Single-residue changes in an antibody Fv modelled against a VOC domain-containing protein

The starting design was an antibody Fv whose heavy chain (HC) and light chain (LC) both rested on a largely acidic face of a VOC domain-containing protein from Pseudomonadota. All structures and outcomes were computed from models of the interface, not measured. Numbering is sequential along each chain.

Target sequence: MIEFKWDHLQLCSADAEATAAWFARCLNAEIVRRPGRVDLRIGSINLFITSLASAQTVRPHEEQRQGIDHFGVVVDDLDAAFEHLLRCDAEIVEPVKRVRPGVRACFVRSPGDILVEILERRPAEMTFT

Starting design: VH: QVQLQESGPGLVKPSETLSLTCTVSGFSKKRYDNHWVRQAPGKGLEWLGVIKYKGNTYYNTPFTSRLTISVDTSKNQFSLKLSSVTAADTAVYYCARSYSQAILHWGQGTLVTVSS VL: EIVLTQSPDFQSVTPKEKVTITCRASQSIFLNVHWYQQKPDQSPKLLIKHAKFLNSGIPSRFSGSGSGTDFTLTINSLEAEDAATYYCQQADDYVRTFGQGTKLEIK

A model of the two together, with the target as the first chain:
Amino acid sequence: MIEFKWDHLQLCSADAEATAAWFARCLNAEIVRRPGRVDLRIGSINLFITSLASAQTVRPHEEQRQGIDHFGVVVDDLDAAFEHLLRCDAEIVEPVKRVRPGVRACFVRSPGDILVEILERRPAEMTFT
Amino acid sequence: QVQLQESGPGLVKPSETLSLTCTVSGFSKKRYDNHWVRQAPGKGLEWLGVIKYKGNTYYNTPFTSRLTISVDTSKNQFSLKLSSVTAADTAVYYCARSYSQAILHWGQGTLVTVSS
Amino acid sequence: EIVLTQSPDFQSVTPKEKVTITCRASQSIFLNVHWYQQKPDQSPKLLIKHAKFLNSGIPSRFSGSGSGTDFTLTINSLEAEDAATYYCQQADDYVRTFGQGTKLEIK
Repeated sequence: MIEFKWDHLQLCSADAEATAAWFARCLNAEIVRRPGRVDLRIGSINLFITSLASAQTVRPHEEQRQGIDHFGVVVDDLDAAFEHLLRCDAEIVEPVKRVRPGVRACFVRSPGDILVEILERRPAEMTFT
Repeated sequence: QVQLQESGPGLVKPSETLSLTCTVSGFSKKRYDNHWVRQAPGKGLEWLGVIKYKGNTYYNTPFTSRLTISVDTSKNQFSLKLSSVTAADTAVYYCARSYSQAILHWGQGTLVTVSS
Repeated sequence: EIVLTQSPDFQSVTPKEKVTITCRASQSIFLNVHWYQQKPDQSPKLLIKHAKFLNSGIPSRFSGSGSGTDFTLTINSLEAEDAATYYCQQADDYVRTFGQGTKLEIK
């Protein structure tokens, strides 16, 4: 059986710093700033915020919106998970790709137009997430 | 039901810019990536590039300096511009749309001849 | 750059025969191969997606197999209408490539 595990939430905000500040103040989130992204930890949950201001010039008719951009789940075997998703006739938005050393991912679109990232993290590299 | 139709000049002079438009018609709730593919007479298919749903573009390596793909969502159109053309650019040009990574819809193709 | 090499380039076949076309990738591309059929003077048509999944409306005599670097398109009982050129395409990279094509003719 393929086991899917929670990994993170990704938000897109018109003002990533103001959104992060709200979470830090109101929900005691721990903030880690990165170029073009603000990462948060709320308890054991990772929350990543992408700023519209940090994005490249966006086409006027295809706009990012504030809110959750996608959510991510972790699997032990991404190749097996990808083949399972194909058997389910899931919409493959991005095929399996190496994101960074020790991390591979694909993206699927769930019913209701919700984007889901399916990740595989190698044990040796999970400590650097 | 989704239909794609290429339009543009069938004859282009060497060194000029080849410009084509793909008009999309028909209803679909699917999210597509938009491709251009060409086929020289008697030859195989050559993938030129894509503009993905969110606007990212990727071009086949030989064309990175000459090729521009763009979209006009208000007109349900996407476009190809290939600069500095030569006779080697003579081909049937197809616009196409992929869904779930596979190219599902193809236009009829339009022959573009590069000749002085 | 990912190069796809098809074999054979051309095959003359008899109706009812089983036909096998291969596609070899220059590096592992997992299942990220799609197969297209192009009949004379027509646009390509999607047959097989993700190496082995039949596209909707495609006859069951068509099948695909393979993973990694070696992929196969099979026509289990060739019909006259299957005379066409067949292409594999990789979508492992954002920059896609096609194989050179395999032309089938009816004898």

HC CDR3 lay along the target loop from Glu91 to Pro95, while the LC covered the neighbouring helix bearing Phe82 and Leu86. Around them, binder lysines paired with target Asp69, Glu83, Asp89 and Glu94.

HC Q101L replaced a CDR3 glutamine that lay against target Ile92 and Pro95 and hydrogen-bonded to the Val93 backbone. The change was a predicted gain for binding and entered the baseline. Leucine gave up the hydrogen bond but kept the packing, probably suiting these nonpolar neighbours better than an amide. HC Tyr53 also gained packing and a hydrogen bond with target Arg109.

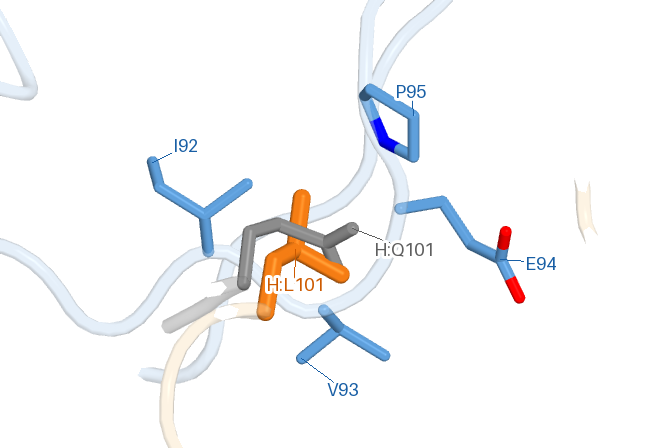
HC Q101L, with the old side chain in gray, the new in orange, and target Ile92 through Pro95 in blue. Throughout, dashed lines are the polar contacts of just the one model drawn; some don't hold up in repeat predictions, and the text doesn't count them.

HC R31S removed a CDR1 arginine that paired with target Asp113 but pressed against the like-charged Arg109. The computed result was parity with the baseline, which was retained. Serine only grazed the target, so relief from repulsion may have offset the lost salt bridge.

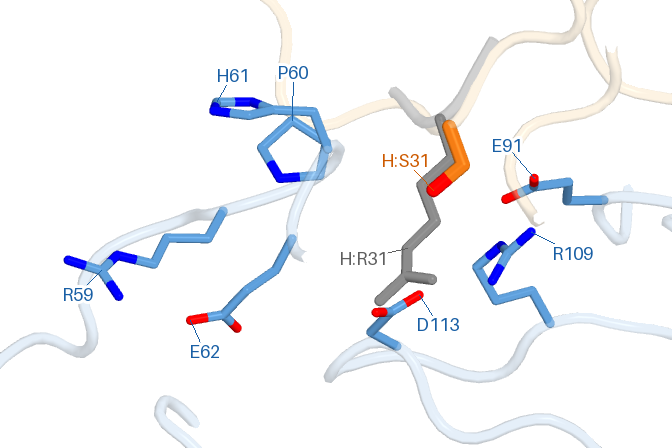
HC R31S near target Pro60, Glu91, Arg109 and Asp113.

HC K52I altered a CDR2 lysine that by now only brushed target Val93 and Glu94. Predicted affinity turned out essentially unchanged, and the change was not kept. Isoleucine made no stable contact, suggesting that the position contributed little in this baseline.

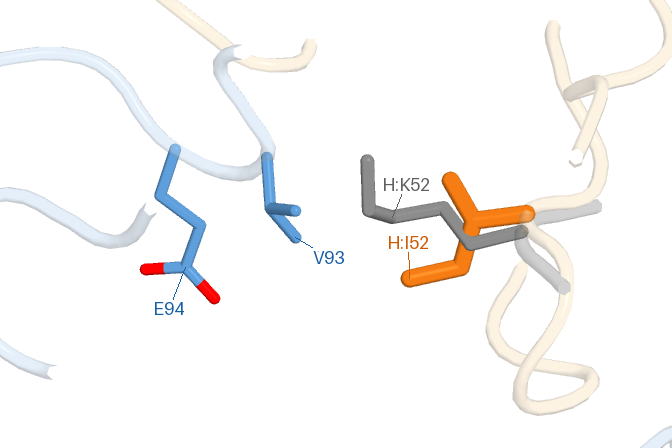
HC K52I beside target Val93 and Glu94.

LC H50M exchanged a CDR2 histidine seated against target Leu86 and Ile92. The variant was predicted to lose affinity. Methionine kept Leu86 and reached Phe82 but left Ile92, possibly weakening a useful link between the target's helix and loop.

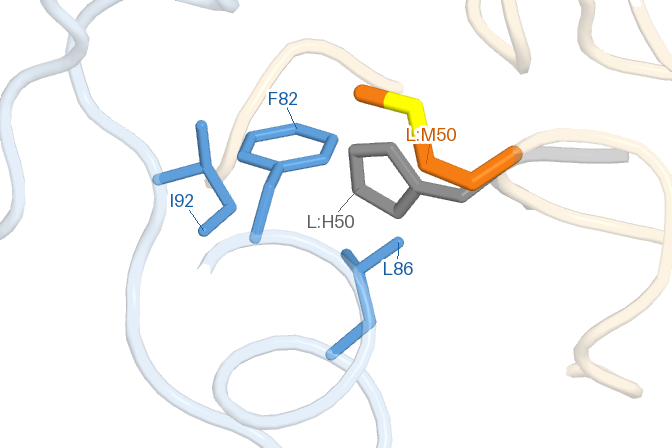
LC H50M with target Phe82, Leu86 and Ile92.

LC Y94N replaced a CDR3 tyrosine that hydrogen-bonded to target Glu94 and leaned on it and Lys97. In the model, the variant bound about as tightly as the baseline, which stood. Asparagine scarcely reached either residue, but HC Lys52 regained its salt bridge with target Glu94, perhaps compensating.

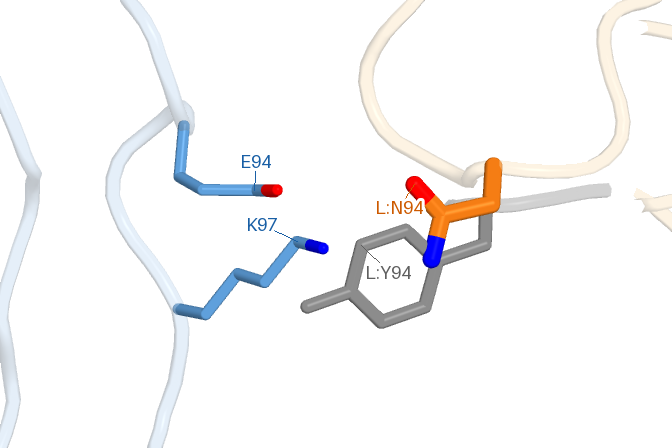
LC Y94N beside target Glu94 and Lys97.

HC L101A shortened the leucine resting on target Ile92 and Pro95. Its predicted affinity trailed the baseline by a wide margin. Alanine retained only a glancing contact with Ile92. Together with the glutamine comparison, this suggested that the site rewarded both nonpolar character and sufficient reach.

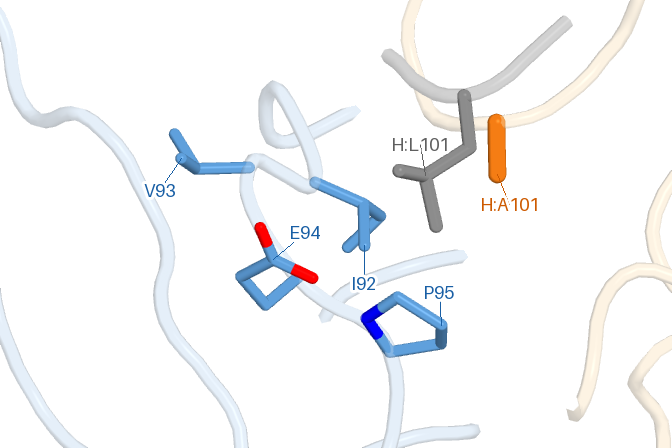
HC L101A along target Ile92 through Pro95.

HC S100G removed a CDR3 serine that sat against target Glu91 and hydrogen-bonded to the Ile92 backbone. This was a computed loss for binding. Glycine hardly engaged either residue, and the missing hydrogen bond and greater loop flexibility were plausible causes.

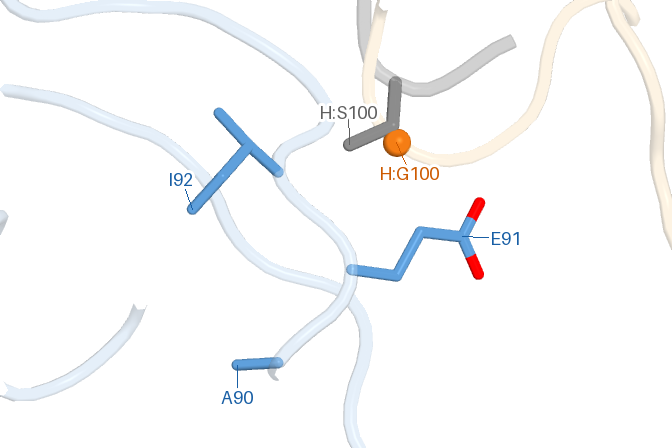
HC S100G with target Ala90, Glu91 and Ile92.

LC H50L placed leucine where histidine spanned target Leu86 and Ile92. The modelled result was a loss relative to the baseline. Leucine met Phe82, Leu86 and Pro95, and the Fv shifted, rearranging the HC contacts. Like methionine, it lost Ile92, suggesting that extra hydrophobicity could not replace the fit of the histidine ring.

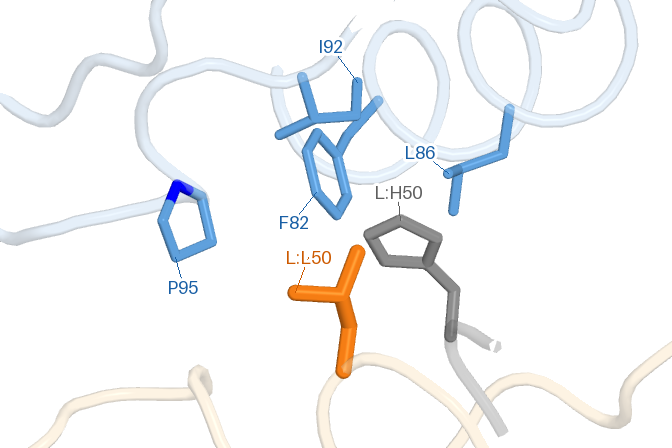
LC H50L among target Phe82, Leu86, Ile92 and Pro95.

HC Y99D substituted aspartate for a CDR3 tyrosine that lay against target Glu91 and hydrogen-bonded to it. Predicted affinity turned out far lower. The Fv could not be placed reliably, leaving the new contacts unknown. Losing the tyrosine and bringing a negative charge toward Glu91 were both likely to be unfavorable.

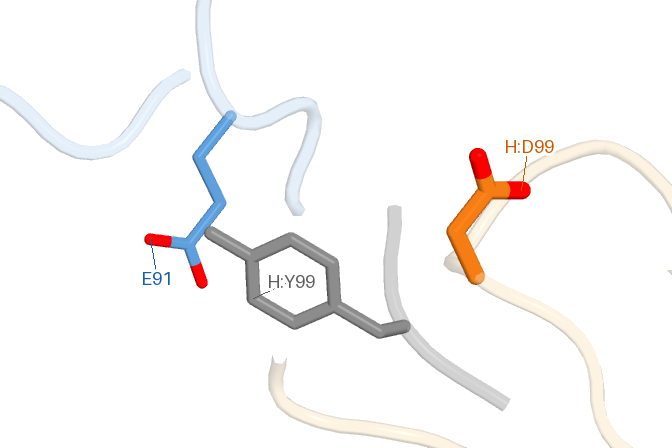
HC Y99D with target Glu91.

LC F30Q replaced a CDR1 phenylalanine nestled against target Asp79, Phe82 and Val96. The variant was computed to lose affinity. Glutamine stayed on Val96 and hydrogen-bonded to its backbone, which apparently did not repay the lost packing against the helix.

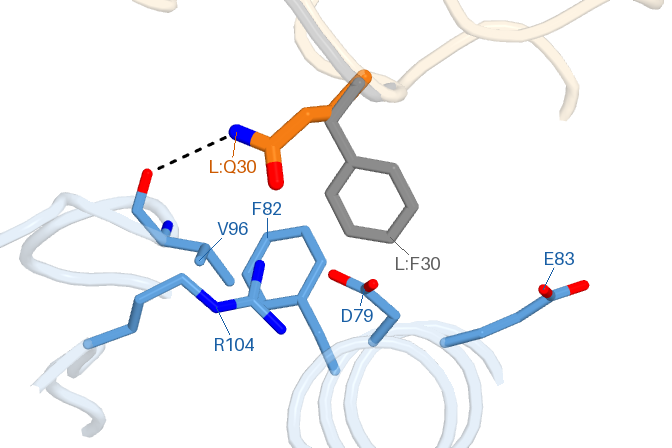
LC F30Q near target Asp79, Phe82 and Val96.

LC F30H offered histidine to the same Asp79, Phe82 and Val96 patch. In the model, this sequence bound more loosely than the baseline. Histidine held no persistent contact, suggesting that a smaller, more polar ring could not stand in for phenylalanine.

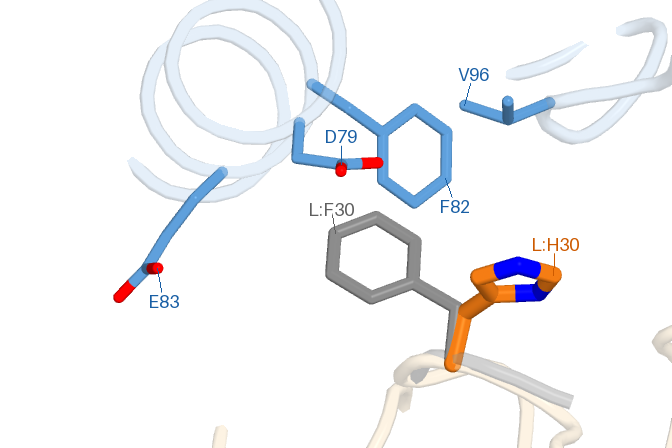
LC F30H near target Asp79, Phe82 and Val96.

LC F53N exchanged a CDR2 phenylalanine lying over target Leu86 and Arg87. Its computed affinity trailed that of the baseline. Asparagine only skimmed Leu86, and LC Lys52 lost its salt bridge with target Glu83. The ring probably both covered the helix and steadied its neighbour.

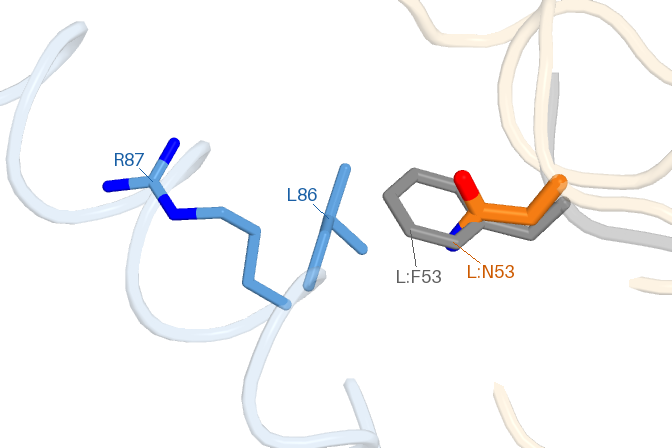
LC F53N beside target Leu86 and Arg87.

HC Y32R replaced a CDR1 tyrosine that had no lasting contact with the target. The change was a predicted gain for binding and joined Q101L in the baseline. Arginine formed a salt bridge with target Glu91, which probably outweighed its proximity to the positive Arg109. HC Arg31 traded its side-chain contacts with Arg109 and Asp113 for a backbone hydrogen bond to Arg109. HC Lys30 also settled against Arg109 and HC Lys52 paired with Glu94, so the benefit may have been distributed.

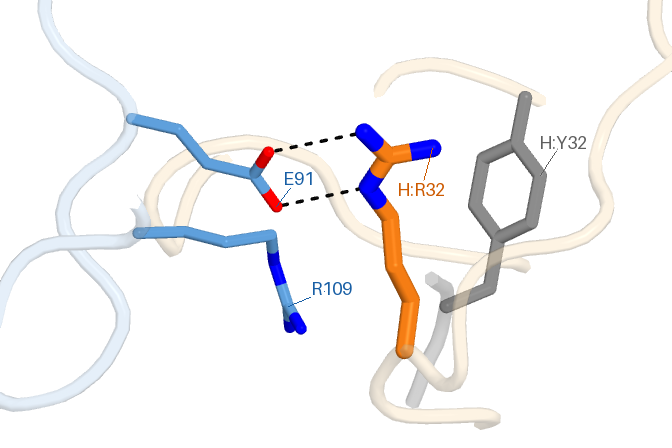
HC Y32R with target Glu91 and Arg109.

LC Y94N was then made in this baseline, where the tyrosine rested only on target Lys97. The computed result was again parity, and tyrosine was retained. Asparagine made marginal contact, and the backbone hydrogen bond from LC Asp92 to Lys97 disappeared, suggesting that this edge of the interface contributed little.

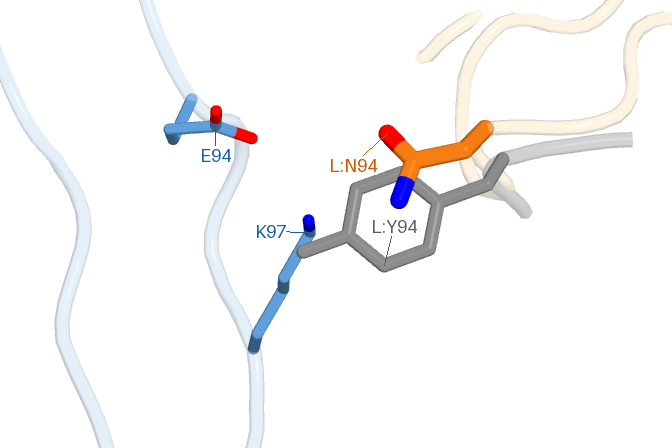
LC Y94N with target Glu94 and Lys97.

HC K30T altered the CDR1 lysine lying against target Arg109. Modelled affinity turned out about the same, leaving the baseline in place. Threonine preserved the contact, which apparently required neither length nor positive charge.

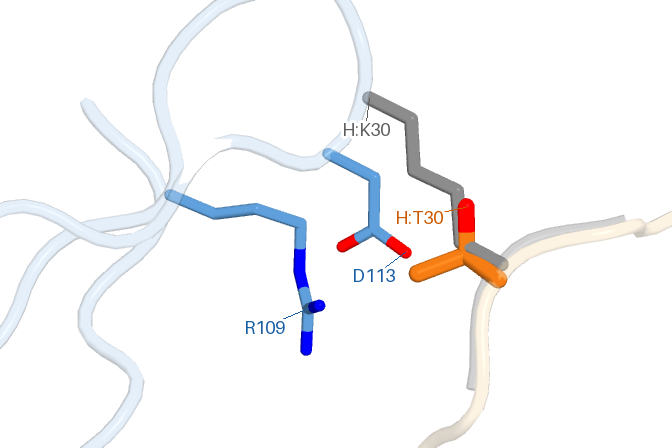
HC K30T near target Arg109 and Asp113.

LC L31Y enlarged a CDR1 leucine that touched target Glu83. The variant was predicted to lose affinity. Tyrosine kept that contact and added a hydrogen bond, but LC Lys52 lost its salt bridge to Glu83. LC Phe30 also left target Val96, and HC Leu101 left Val93, which it touched in this baseline. The larger ring may have displaced its neighbours.

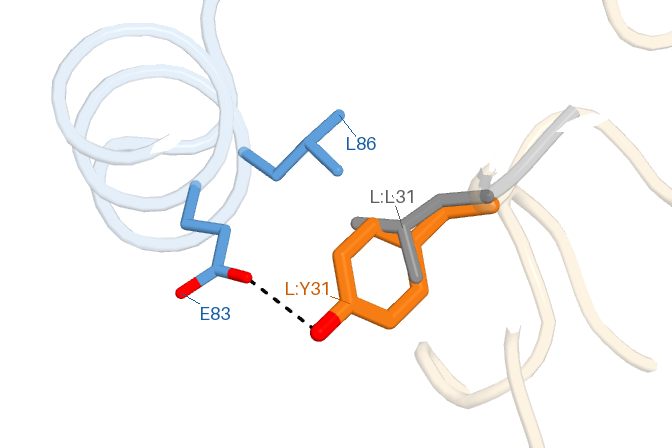
LC L31Y beside target Glu83 and Leu86.

LC F30K put lysine in place of the phenylalanine on target Asp79, Phe82 and Val96. In the model, the sequence bound more loosely than the baseline. Lysine merely grazed Asp79 and Val96 and formed no salt bridge. As with glutamine and histidine, lost nonpolar packing was the likely cause.

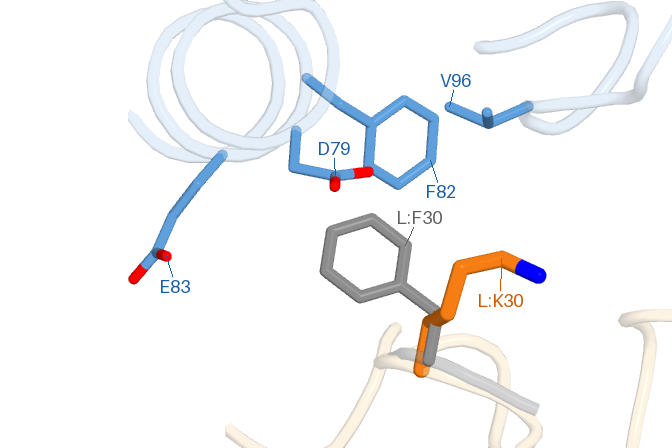
LC F30K near target Asp79, Phe82 and Val96.

The best design overall carried HC Q101L and HC Y32R. It was predicted to bind far better than the starting design, with moderate confidence in the modelled interface.

Final design: VH: QVQLQESGPGLVKPSETLSLTCTVSGFSKKRRDNHWVRQAPGKGLEWLGVIKYKGNTYYNTPFTSRLTISVDTSKNQFSLKLSSVTAADTAVYYCARSYSLAILHWGQGTLVTVSS VL: EIVLTQSPDFQSVTPKEKVTITCRASQSIFLNVHWYQQKPDQSPKLLIKHAKFLNSGIPSRFSGSGSGTDFTLTINSLEAEDAATYYCQQADDYVRTFGQGTKLEIK

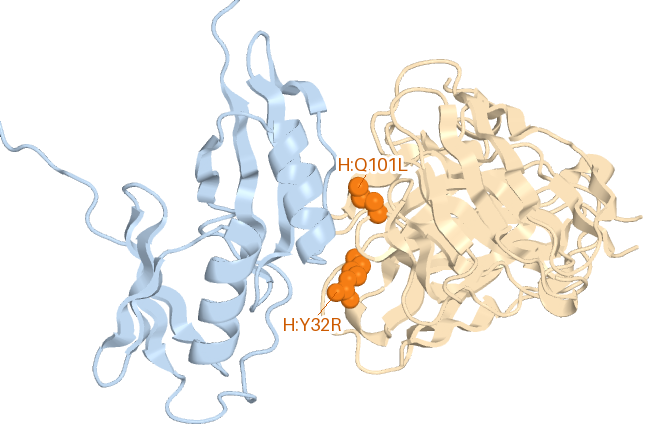
The whole final complex, with the target in pale blue, the binder in pale orange, and the side chains of HC Arg32 and Leu101 as orange spheres.

Along the target loop, the predictions favored a sizeable nonpolar side chain at HC 101 against Ile92, Val93 and Pro95, and a serine at HC 100 to bond with the backbone. Target Glu91 was best met by tyrosine at HC 99 and arginine at HC 32. On the helix, they favored phenylalanines at LC 30 and 53, leucine at LC 31, and a histidine at LC 50 reaching across to Ile92. HC 30, 31 and 52 and LC 94 tolerated the replacements tried. The predictions argued against an acidic residue near Glu91, trimming HC 100 or 101, swapping the LC phenylalanines for polar or charged residues, placing aliphatic side chains at LC 50, and adding bulk at LC 31.